Predicted Substitutions at a Helical Site on a Ferritin Family Protein

Y93 is the most distinctive residue of this site: an aromatic ring on a target helix, with hydrophobic V89 and L90 on one side and charged E96 and K100 on the other. The target is a ferritin family protein from Spirochaetota, and the binder is an 86-residue minibinder. Every structure and every effect on binding described here is the output of a prediction model, not a laboratory measurement.

Target sequence: MDLFDVAIKMEMEGARFYRELASKTSSEGIKRIFTMLAEDEERHRKTFEAMQRGATLPPLEGVAEVTKAIKIFKDLEKSEFLSVERHLVLYQYALEIEQKSIEFYQEELKTMTNEHQKEALEKIIGEEKEHYNLIDDIMIMVENPERWVEDAEFGIRNEY

Starting binder sequence: DDDDVILEKTFEHKGREYTVRISEDSVVVEGKGASEDDEQAILEAGYPFVKKKRQYGFIKSFDIYQNDDGNLVLVVEFDDDDDDDQ

Predicted starting complex, target first:
């Protein structure tokens, strides 16, 4: 019972925070990224609410919003990262929110016995790790702008 | 408001004076500074206090604005670990 209460609060914190980040940027691409991450967090919250009620779990299969957000990130223009520079500490908060969730969920996974709940939690953990990596990548691009030029020059994007 | 303040502290960060006011459900940081270039600095100045309060709660919202005195203000509001969901 307390496990799901904490999880619901963590997901609500994440969703609220990502919507605040989306509201603070002038970049439409960054705004869309954080709106999509907020939608993932809302879907996670609904899953934990269903677990708490003993209800049928919503499907977590299919494409998470973070998968679409990663594609937007790869297409961002350099100028869109300038809006991130003014609020880097907010991105640090976002990393910590995700890390706190990942650590809590991984610990709870060790003692969970319901196989459907375990499968859903494993998928949520994977999505939270993708959230973390995306935010970290955004911060790296802001802190190391010359890295953008090097990647573009080497044609690293052959899979595009 | 002022009546609900648990802790008030004045300190310097990157050459600017800040005052932090911690209440049951908020962290408020006020600093002399009036430009958008100062938003990163005030977020940095407030970070240790917000991080400590997150140990016992969850961020509900935040805002940065310039008050009537021309000072920049960071307001972070929290949902605590209240028992209402238990």
């Amino acid at each position: 019972m307390d496990l799901f209460d904490v999880a619901i609060k963590m997901e609500m914190e994440g969703a609220r925070f990502y919507r605040e980040l989306a509201s603070k940027t002038s970049s439409e691409g960054i705004k869309r990224i954080f709106t999509m991450l907020a939608e993932d967090e809302e879907r996670h919250r609904k899953t934990f609410e269903a677990m708490q009620r003993g209800a049928t779990l919503p499907p977590l299969e299919g494409v998470a919003e973070v998968t679409k957000a990663i594609k937007i990130f790869k297409d961002l223009e350099k100028s869109e990262f300038l809006s991130v520079e003014r609020h880097l500490v907010l991105y640090q908060y976002a990393l910590e929110i995700e890390q706190k969730s990942i650590e809590f969920y991984q610990e709870e996974l060790k003692t969970m016995t319901n196989e459907h709940q375990k499968e859903a939690l494993e998928k949520i953990i994977g999505e939270e790790k993708e959230h973390y990596n995306l935010i970290d990548d955004i911060m790296i691009m802001v802190e190391n702008p010359e890295r953008w030029v090097e990647d573009a020059e080497f044609g690293i994007r052959n899979e595009y | 408001d002022d009546d609900d303040v648990i802790l008030e502290k004045t300190f310097e960060h990157k050459g600017r004076e800040y005052t932090v006011r911690i209440s049951e459900d908020s962290v408020v940081v006020e600093g002399k500074g009036a430009s958008e270039d100062d938003e990163q600095a005030i977020l940095e100045a407030g970070y240790p206090f917000v991080k400590k309060k997150r140990q016992y709660g969850f961020i509900k919202s935040f805002d940065i604005y310039q008050n009537d005195d021309g000072n920049l203000v960071l307001v972070v509001e929290f949902d605590d670990d209240d028992d209402d969901d238990q």

In the modelled starting complex, binder helix 1 lies along the target segment from R86 to K100. Its L43, Y47 and V50 cover V89, L90 and Y93, while E36, K51 and R54 pair with R86, E96 and E13. Binder strand 4 adds F58, against K9, M10 and E13, and F62, against F17, E20, K24 and L90. This design is the first template. A candidate replaces it only if its predicted binding is better.

Candidate 1 carries one substitution, D79G, on binder strand 5. Predicted binding change for D79G: decrease. The template stays. D79 has no steady contact with the target, and the model finds no clear placement for G79, so the contacts do not explain the loss. Glycine's extra backbone freedom may loosen the strand, but that is only an inference.

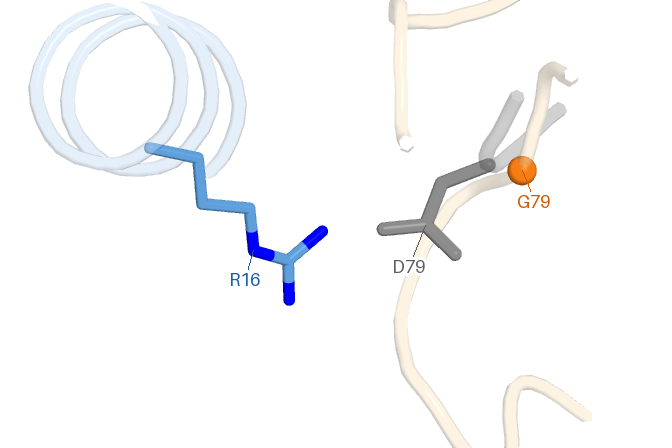
D79G in close-up, with the old side chain in gray, the new one in orange and target residue R16 in blue. Each close-up shows one of several predicted models, with close polar atoms joined by dashes; the text goes by what most predictions agree on, which may be fewer bonds.

Candidate 2 combines E39Q + L43I + V50Y + F62M. Modeling suggests that, upon these substitutions, the binder loses a great deal of affinity for the target, and the template is kept. In the template, E39 hydrogen-bonds to H87, L43 packs against V89 and L90, V50 rests on Y93, and F62 fills the space near F17 and L90. The model cannot place the new side chains reliably, so the damage cannot be assigned to any one of them.

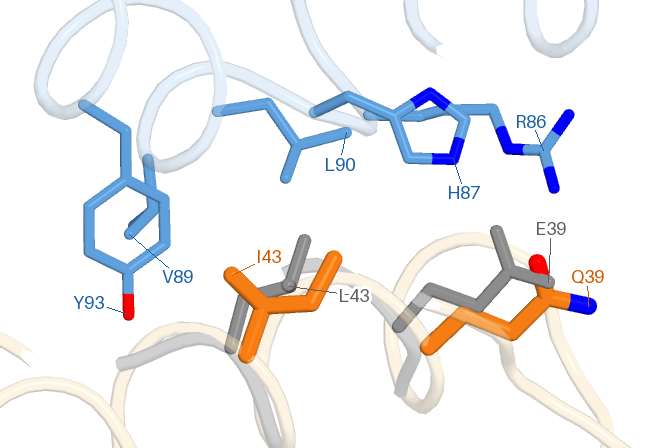
L43I and E39Q laid onto the earlier design's pose, near target residues R86, H87, V89, L90 and Y93.

Candidate 3 combines Q40R + D81E + D85N + Q86F. Given these four, the model expects binding that is essentially unaltered, and the template remains. Q40 sits on helix 1, where its side chain hydrogen-bonds to the backbone of L88. R40 gives that up for a salt bridge with E85 and packing on R86. The other three positions, in loops, have little or no contact before or after. One plausible reading is that the new charge pairing offsets the lost hydrogen bond.

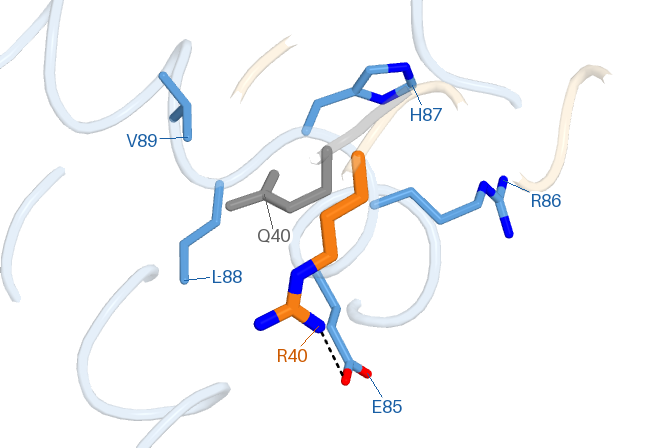
Q40R in close-up, with target residues E85, R86, H87, L88 and V89.

Candidate 4 combines K51P + F58Y + I64V + Q86S. If the template is edited this way, it is predicted to bind the target much less strongly, so it goes unchanged. K51 forms a salt bridge with E96 from the middle of helix 1, and F58 packs on K9, M10 and E13; I64 and Q86 have only marginal contacts. No new contact can be read with confidence. Proline disrupts helices, which makes K51P a likely contributor, though nothing here isolates it.

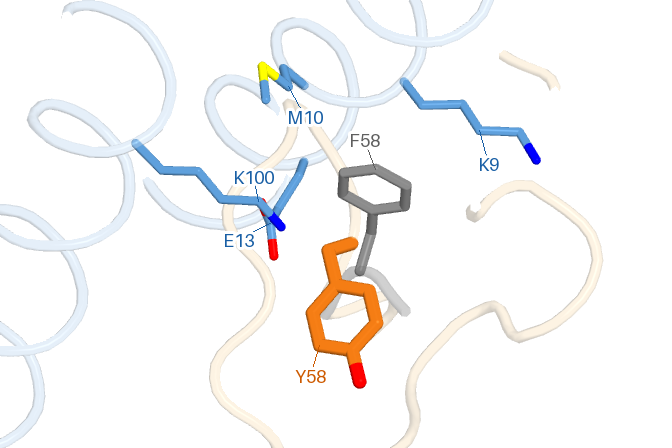
F58Y laid onto the earlier design's pose, near target residues K9, M10, E13 and K100.

Candidate 5 carries R54H, near the end of helix 1. R54H probably improves binding, according to the model, and this design becomes the new template. R54 forms a salt bridge with E13 but lies close to K100, which has the same charge. H54 keeps a hydrogen bond to E13, still packs on I97, and now packs on K100 as well. Easing the repulsion from K100 is a reasonable inference for the gain.

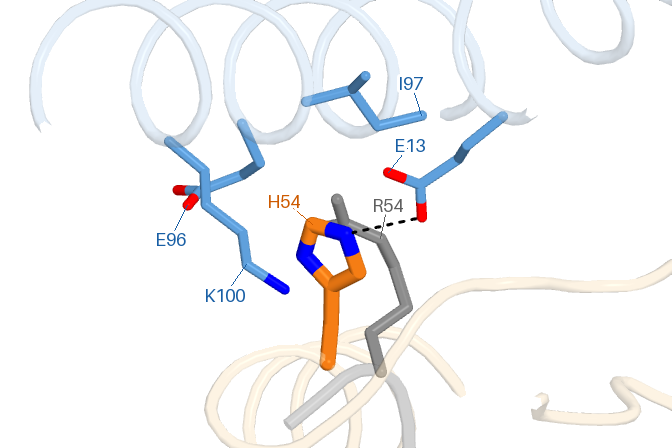
R54H in close-up, with target residues E13, E96, I97 and K100.

Candidate 6 combines D37L + E39Q + Q40M + E44F, all on helix 1. Predicted binding change for this set: decrease. The R54H design stays as template. The binder settles in a different pose, where L37 packs on V6 and K9, M40 on M10, and F44 on E13, F17 and I97. Lost are E39's salt bridge with K24 and hydrogen bond to H87, and Q40's hydrogen bond to the backbone of L88. The added hydrophobic contact apparently does not repay those polar losses, but the four effects cannot be separated.

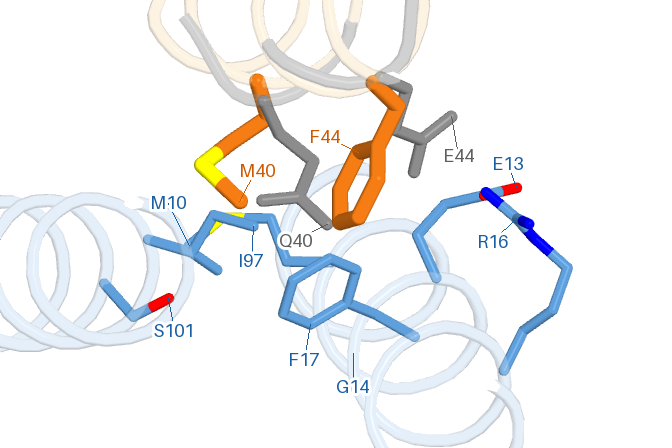
Q40M and E44F, with the old binder laid onto the new pose, near target residues M10, E13, F17 and I97.

Candidate 7 carries Y47F, at the center of helix 1. Modeling suggests that, upon Y47F, the binder gains a large amount of affinity for the target, and it becomes the new template. Y47 packs on V89, Q92 and Y93 and hydrogen-bonds to E96. F47 loses that hydrogen bond and the V89 contact, but packs on Q92, Y93 and E96, and its backbone now hydrogen-bonds to Y93. The likely reason is that a ring without a hydroxyl is less costly to bury.

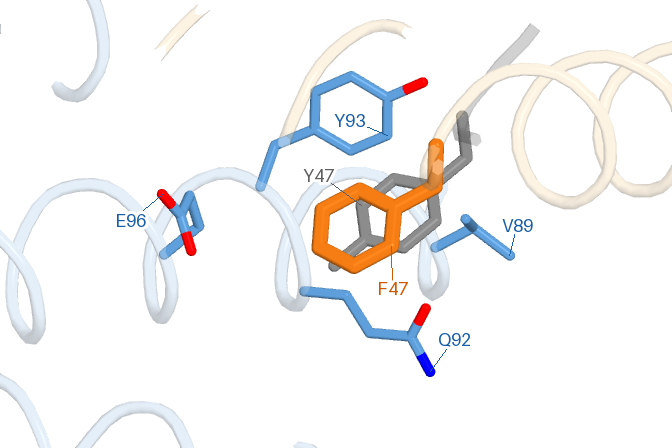
Y47F in close-up, with target residues V89, Q92, Y93 and E96.

Candidate 8 combines Q40N + L43I + V50I + G57N. Given this set, the model expects binding that is greatly diminished, and the template holds. N40 keeps its hydrogen bonds to the target backbone, and I50 still packs on Y93. I43, however, loses L43's packing and backbone hydrogen bond to Y93, and N57 loses G57's backbone hydrogen bond to K100. Weaker engagement of Y93 may matter, but the set does not show which substitution is responsible.

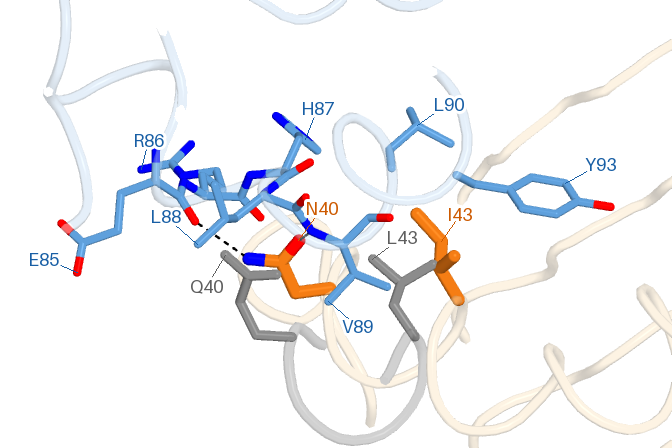
Q40N and L43I in close-up, with target residues from E85 to L90 and Y93.

Candidate 9 combines L43W + H54F + F58D + D81N. If the template is edited this way, it is predicted to bind the target far less strongly; it is not carried forward. W43 still reaches L90 and Y93, and F54 keeps I97 and K100 but drops the hydrogen bonds to E13 and E96. D58 gains a salt bridge with K100 while losing the packing on K9 and E13. N81, like D81, has only slight contact. The new salt bridge evidently does not rescue the set, whose separate effects remain unknown.

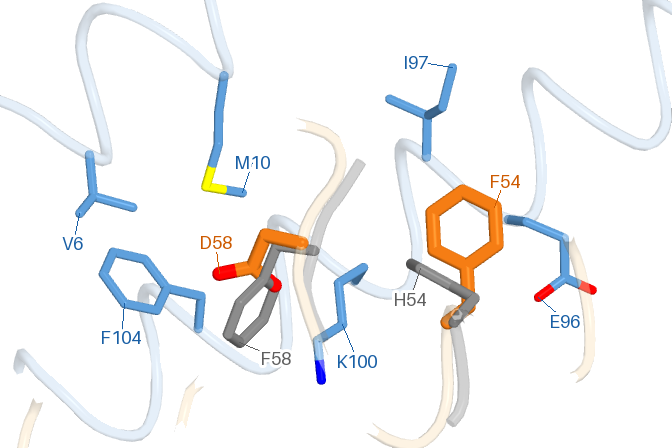
H54F and F58D, with the old binder laid onto the new pose, near target residues M10, E96, I97 and K100.

Candidate 10 carries D81M, in a loop. D81M probably makes no real difference to binding, by the model's estimate, so the template stays. D81 only grazes K9, whereas M81 packs on V6. In the shifted pose, I59 loses a backbone hydrogen bond to R16. A small hydrophobic gain may be balanced by that loss.

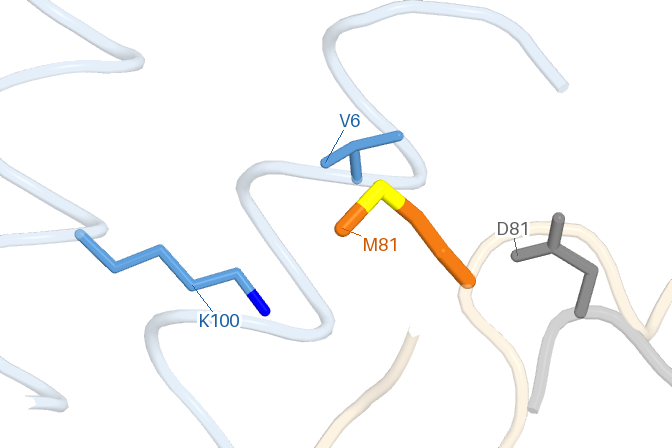
D81M, with the old binder laid onto the new pose, near target residues V6 and K100.

Candidate 11 carries F47V. Predicted binding change for F47V: a large decrease. The template is unchanged. F47 packs on Q92, Y93 and E96, and V47 touches only V89. The backbone hydrogen bond to Y93 goes too, as does L43's contact with Y93. Valine is smaller and has no aromatic ring, so it probably cannot cover the same surface.

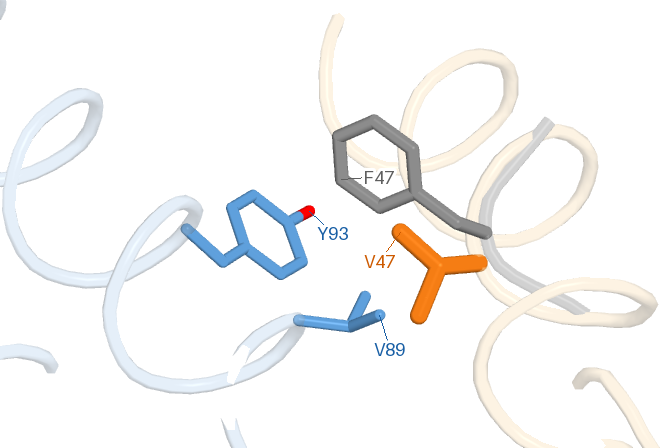
F47V, with the old binder laid onto the new pose, near target residues V89 and Y93.

Candidate 12 carries F58A, on strand 4. Modeling suggests that, upon F58A, the binder loses much of its affinity for the target, and the template is retained. F58 packs on K9, M10 and E13; A58 keeps only E13. The simplest inference is lost hydrophobic contact, since a methyl group cannot fill the space of a phenyl ring.

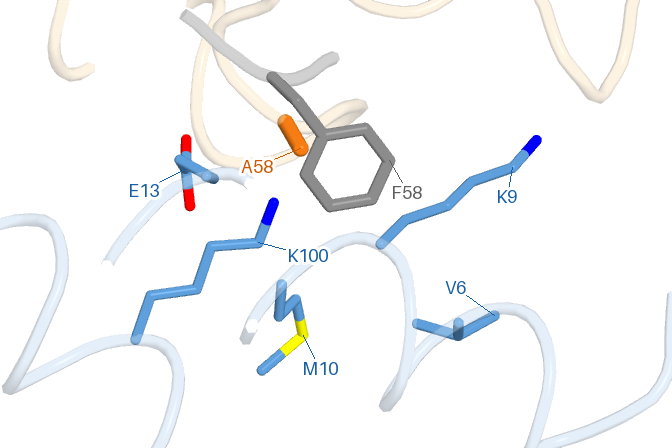
F58A in close-up, with target residues V6, K9, M10, E13 and K100.

Candidate 13 carries Q40E. Given Q40E, the model expects binding that is about the same, and the template stays. Q40's side chain hydrogen-bonds to the backbone of E85, R86 and V89; E40's does so to H87, L88 and V89. Both pack on H87 and V89. The similar contacts fit the similar prediction.

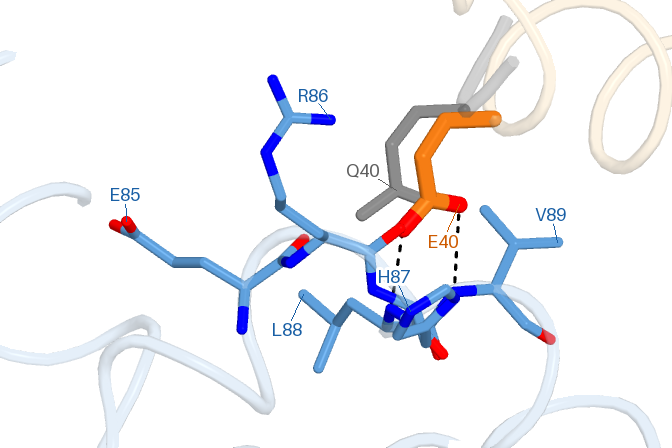
Q40E in close-up, with target residues E85, R86, H87, L88 and V89.

Candidate 14 carries V50A, on helix 1. If the template is edited by V50A, it is predicted to bind the target much less strongly, and it is set aside. V50 packs on Y93, while A50 has no steady contact with the target. L43 also loses its packing and backbone hydrogen bond to Y93 as the pose shifts. Alanine is probably too small to hold this spot.

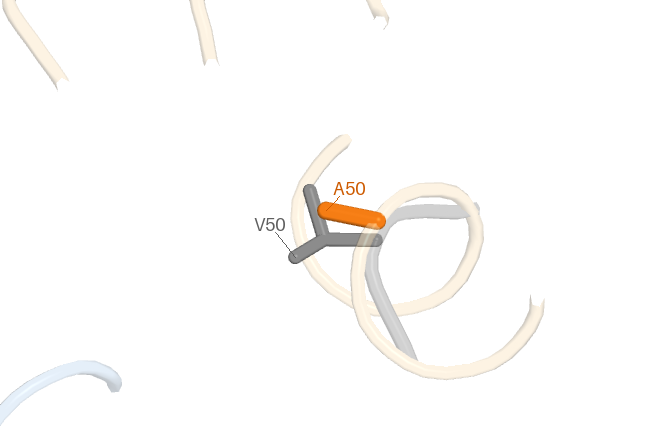
V50A, with the old binder laid onto the new pose and no target residue close enough to be drawn.

Candidate 15 carries F62D, on strand 4. F62D probably impairs binding severely, the model indicates, so the template remains. F62 packs on F17, E20, K24 and L90. D62 has no reliable placement, but an acid is a poor match for hydrophobic F17 and L90, and it would bring negative charge toward E20.

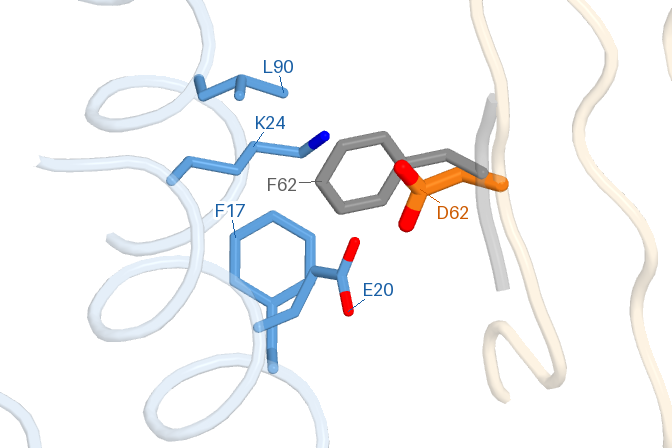
F62D laid onto the earlier design's pose, near target residues F17, E20, K24 and L90.

Candidate 16 combines V28I + E44L + H54L + D79E. Predicted binding change for this set: increase. It becomes the new template. L54 gives up the hydrogen bonds to E13 and E96 but still packs on E96 and K100. E79 gains a salt bridge with K9 and packs on M1, where D79 had no steady contact. L44 barely meets V89, and position 28 has no steady contact either way. The new charge pair at K9 may help, but the four substitutions are not tested apart.

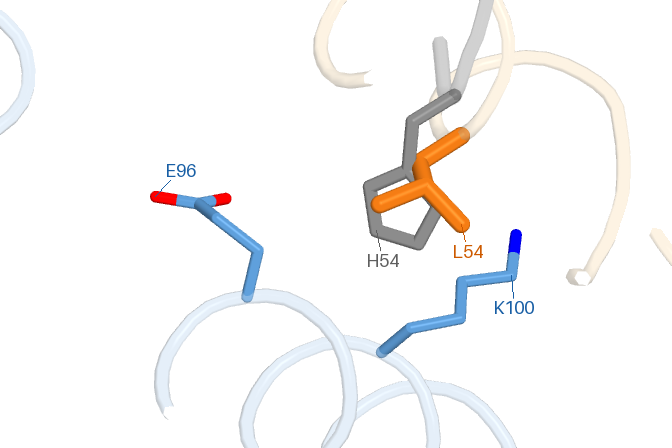
H54L, with the old binder laid onto the new pose, near target residues E96 and K100.

Candidate 17 carries V50I. Modeling suggests that, upon V50I, the binder loses some affinity for the target, and the template stands. I50 packs on Y93 just as V50 does. Elsewhere, L54 loses its packing on K100, and F62 loses a backbone hydrogen bond to E13. The longer side chain may crowd its neighbors slightly.

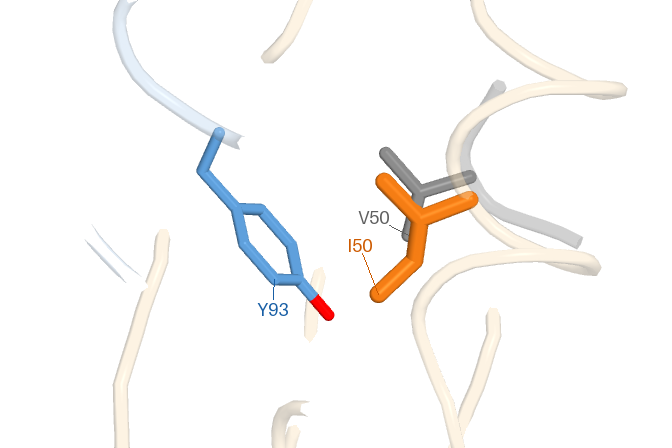
V50I in close-up, with target residue Y93.

The overall best is therefore candidate 16, which differs from the starting design by V28I + E44L + Y47F + R54L + D79E and is predicted to bind far better than it.

Final binder sequence: DDDDVILEKTFEHKGREYTVRISEDSVIVEGKGASEDDEQAILLAGFPFVKKKLQYGFIKSFDIYQNDDGNLVLVVEFEDDDDDDQ

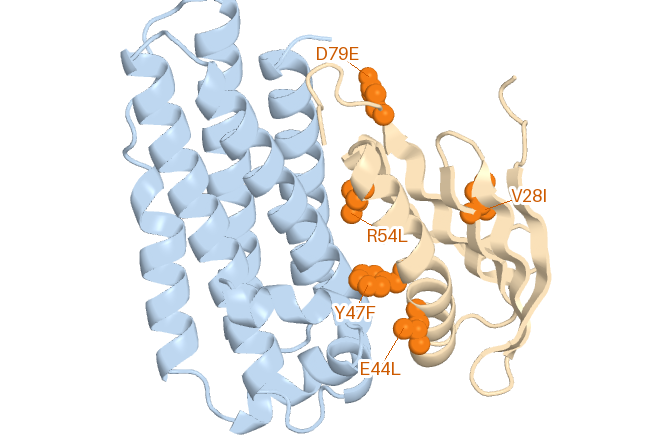
The whole final complex, with the target in pale blue, the binder in pale orange and the side chains that differ from the start as orange spheres.

What does this target want from a binder? The predictions favor a helix whose hydrophobic face covers V89, L90 and Y93. Position 47 needs an aromatic ring, preferably without a hydroxyl: phenylalanine surpasses tyrosine, and valine fails. Position 50 favors valine, with alanine too small and isoleucine slightly too large. Leucine at 43 is the safest choice, though its replacements were tried only in combinations.

On strand 4, positions 58 and 62 favor phenylalanine, against K9 and M10 and against F17 and L90. Alanine at 58 and aspartate at 62 are each predicted to be very costly. At position 54, near K100, histidine is favored over arginine, and leucine appears in the best design, though its own share is unproven. Position 40 tolerates glutamine or glutamate, and probably arginine.

Around this core, acidic side chains suit the target's basic residues: E36 meets R86, E39 meets K24, and E79 meets K9. K51 answers E96. The predictions advise against shrinking the hydrophobic side chains, placing acid beside F17 and L90, or putting glycine at 79. Proline within the helix is also best avoided, on general chemistry more than on an isolated test.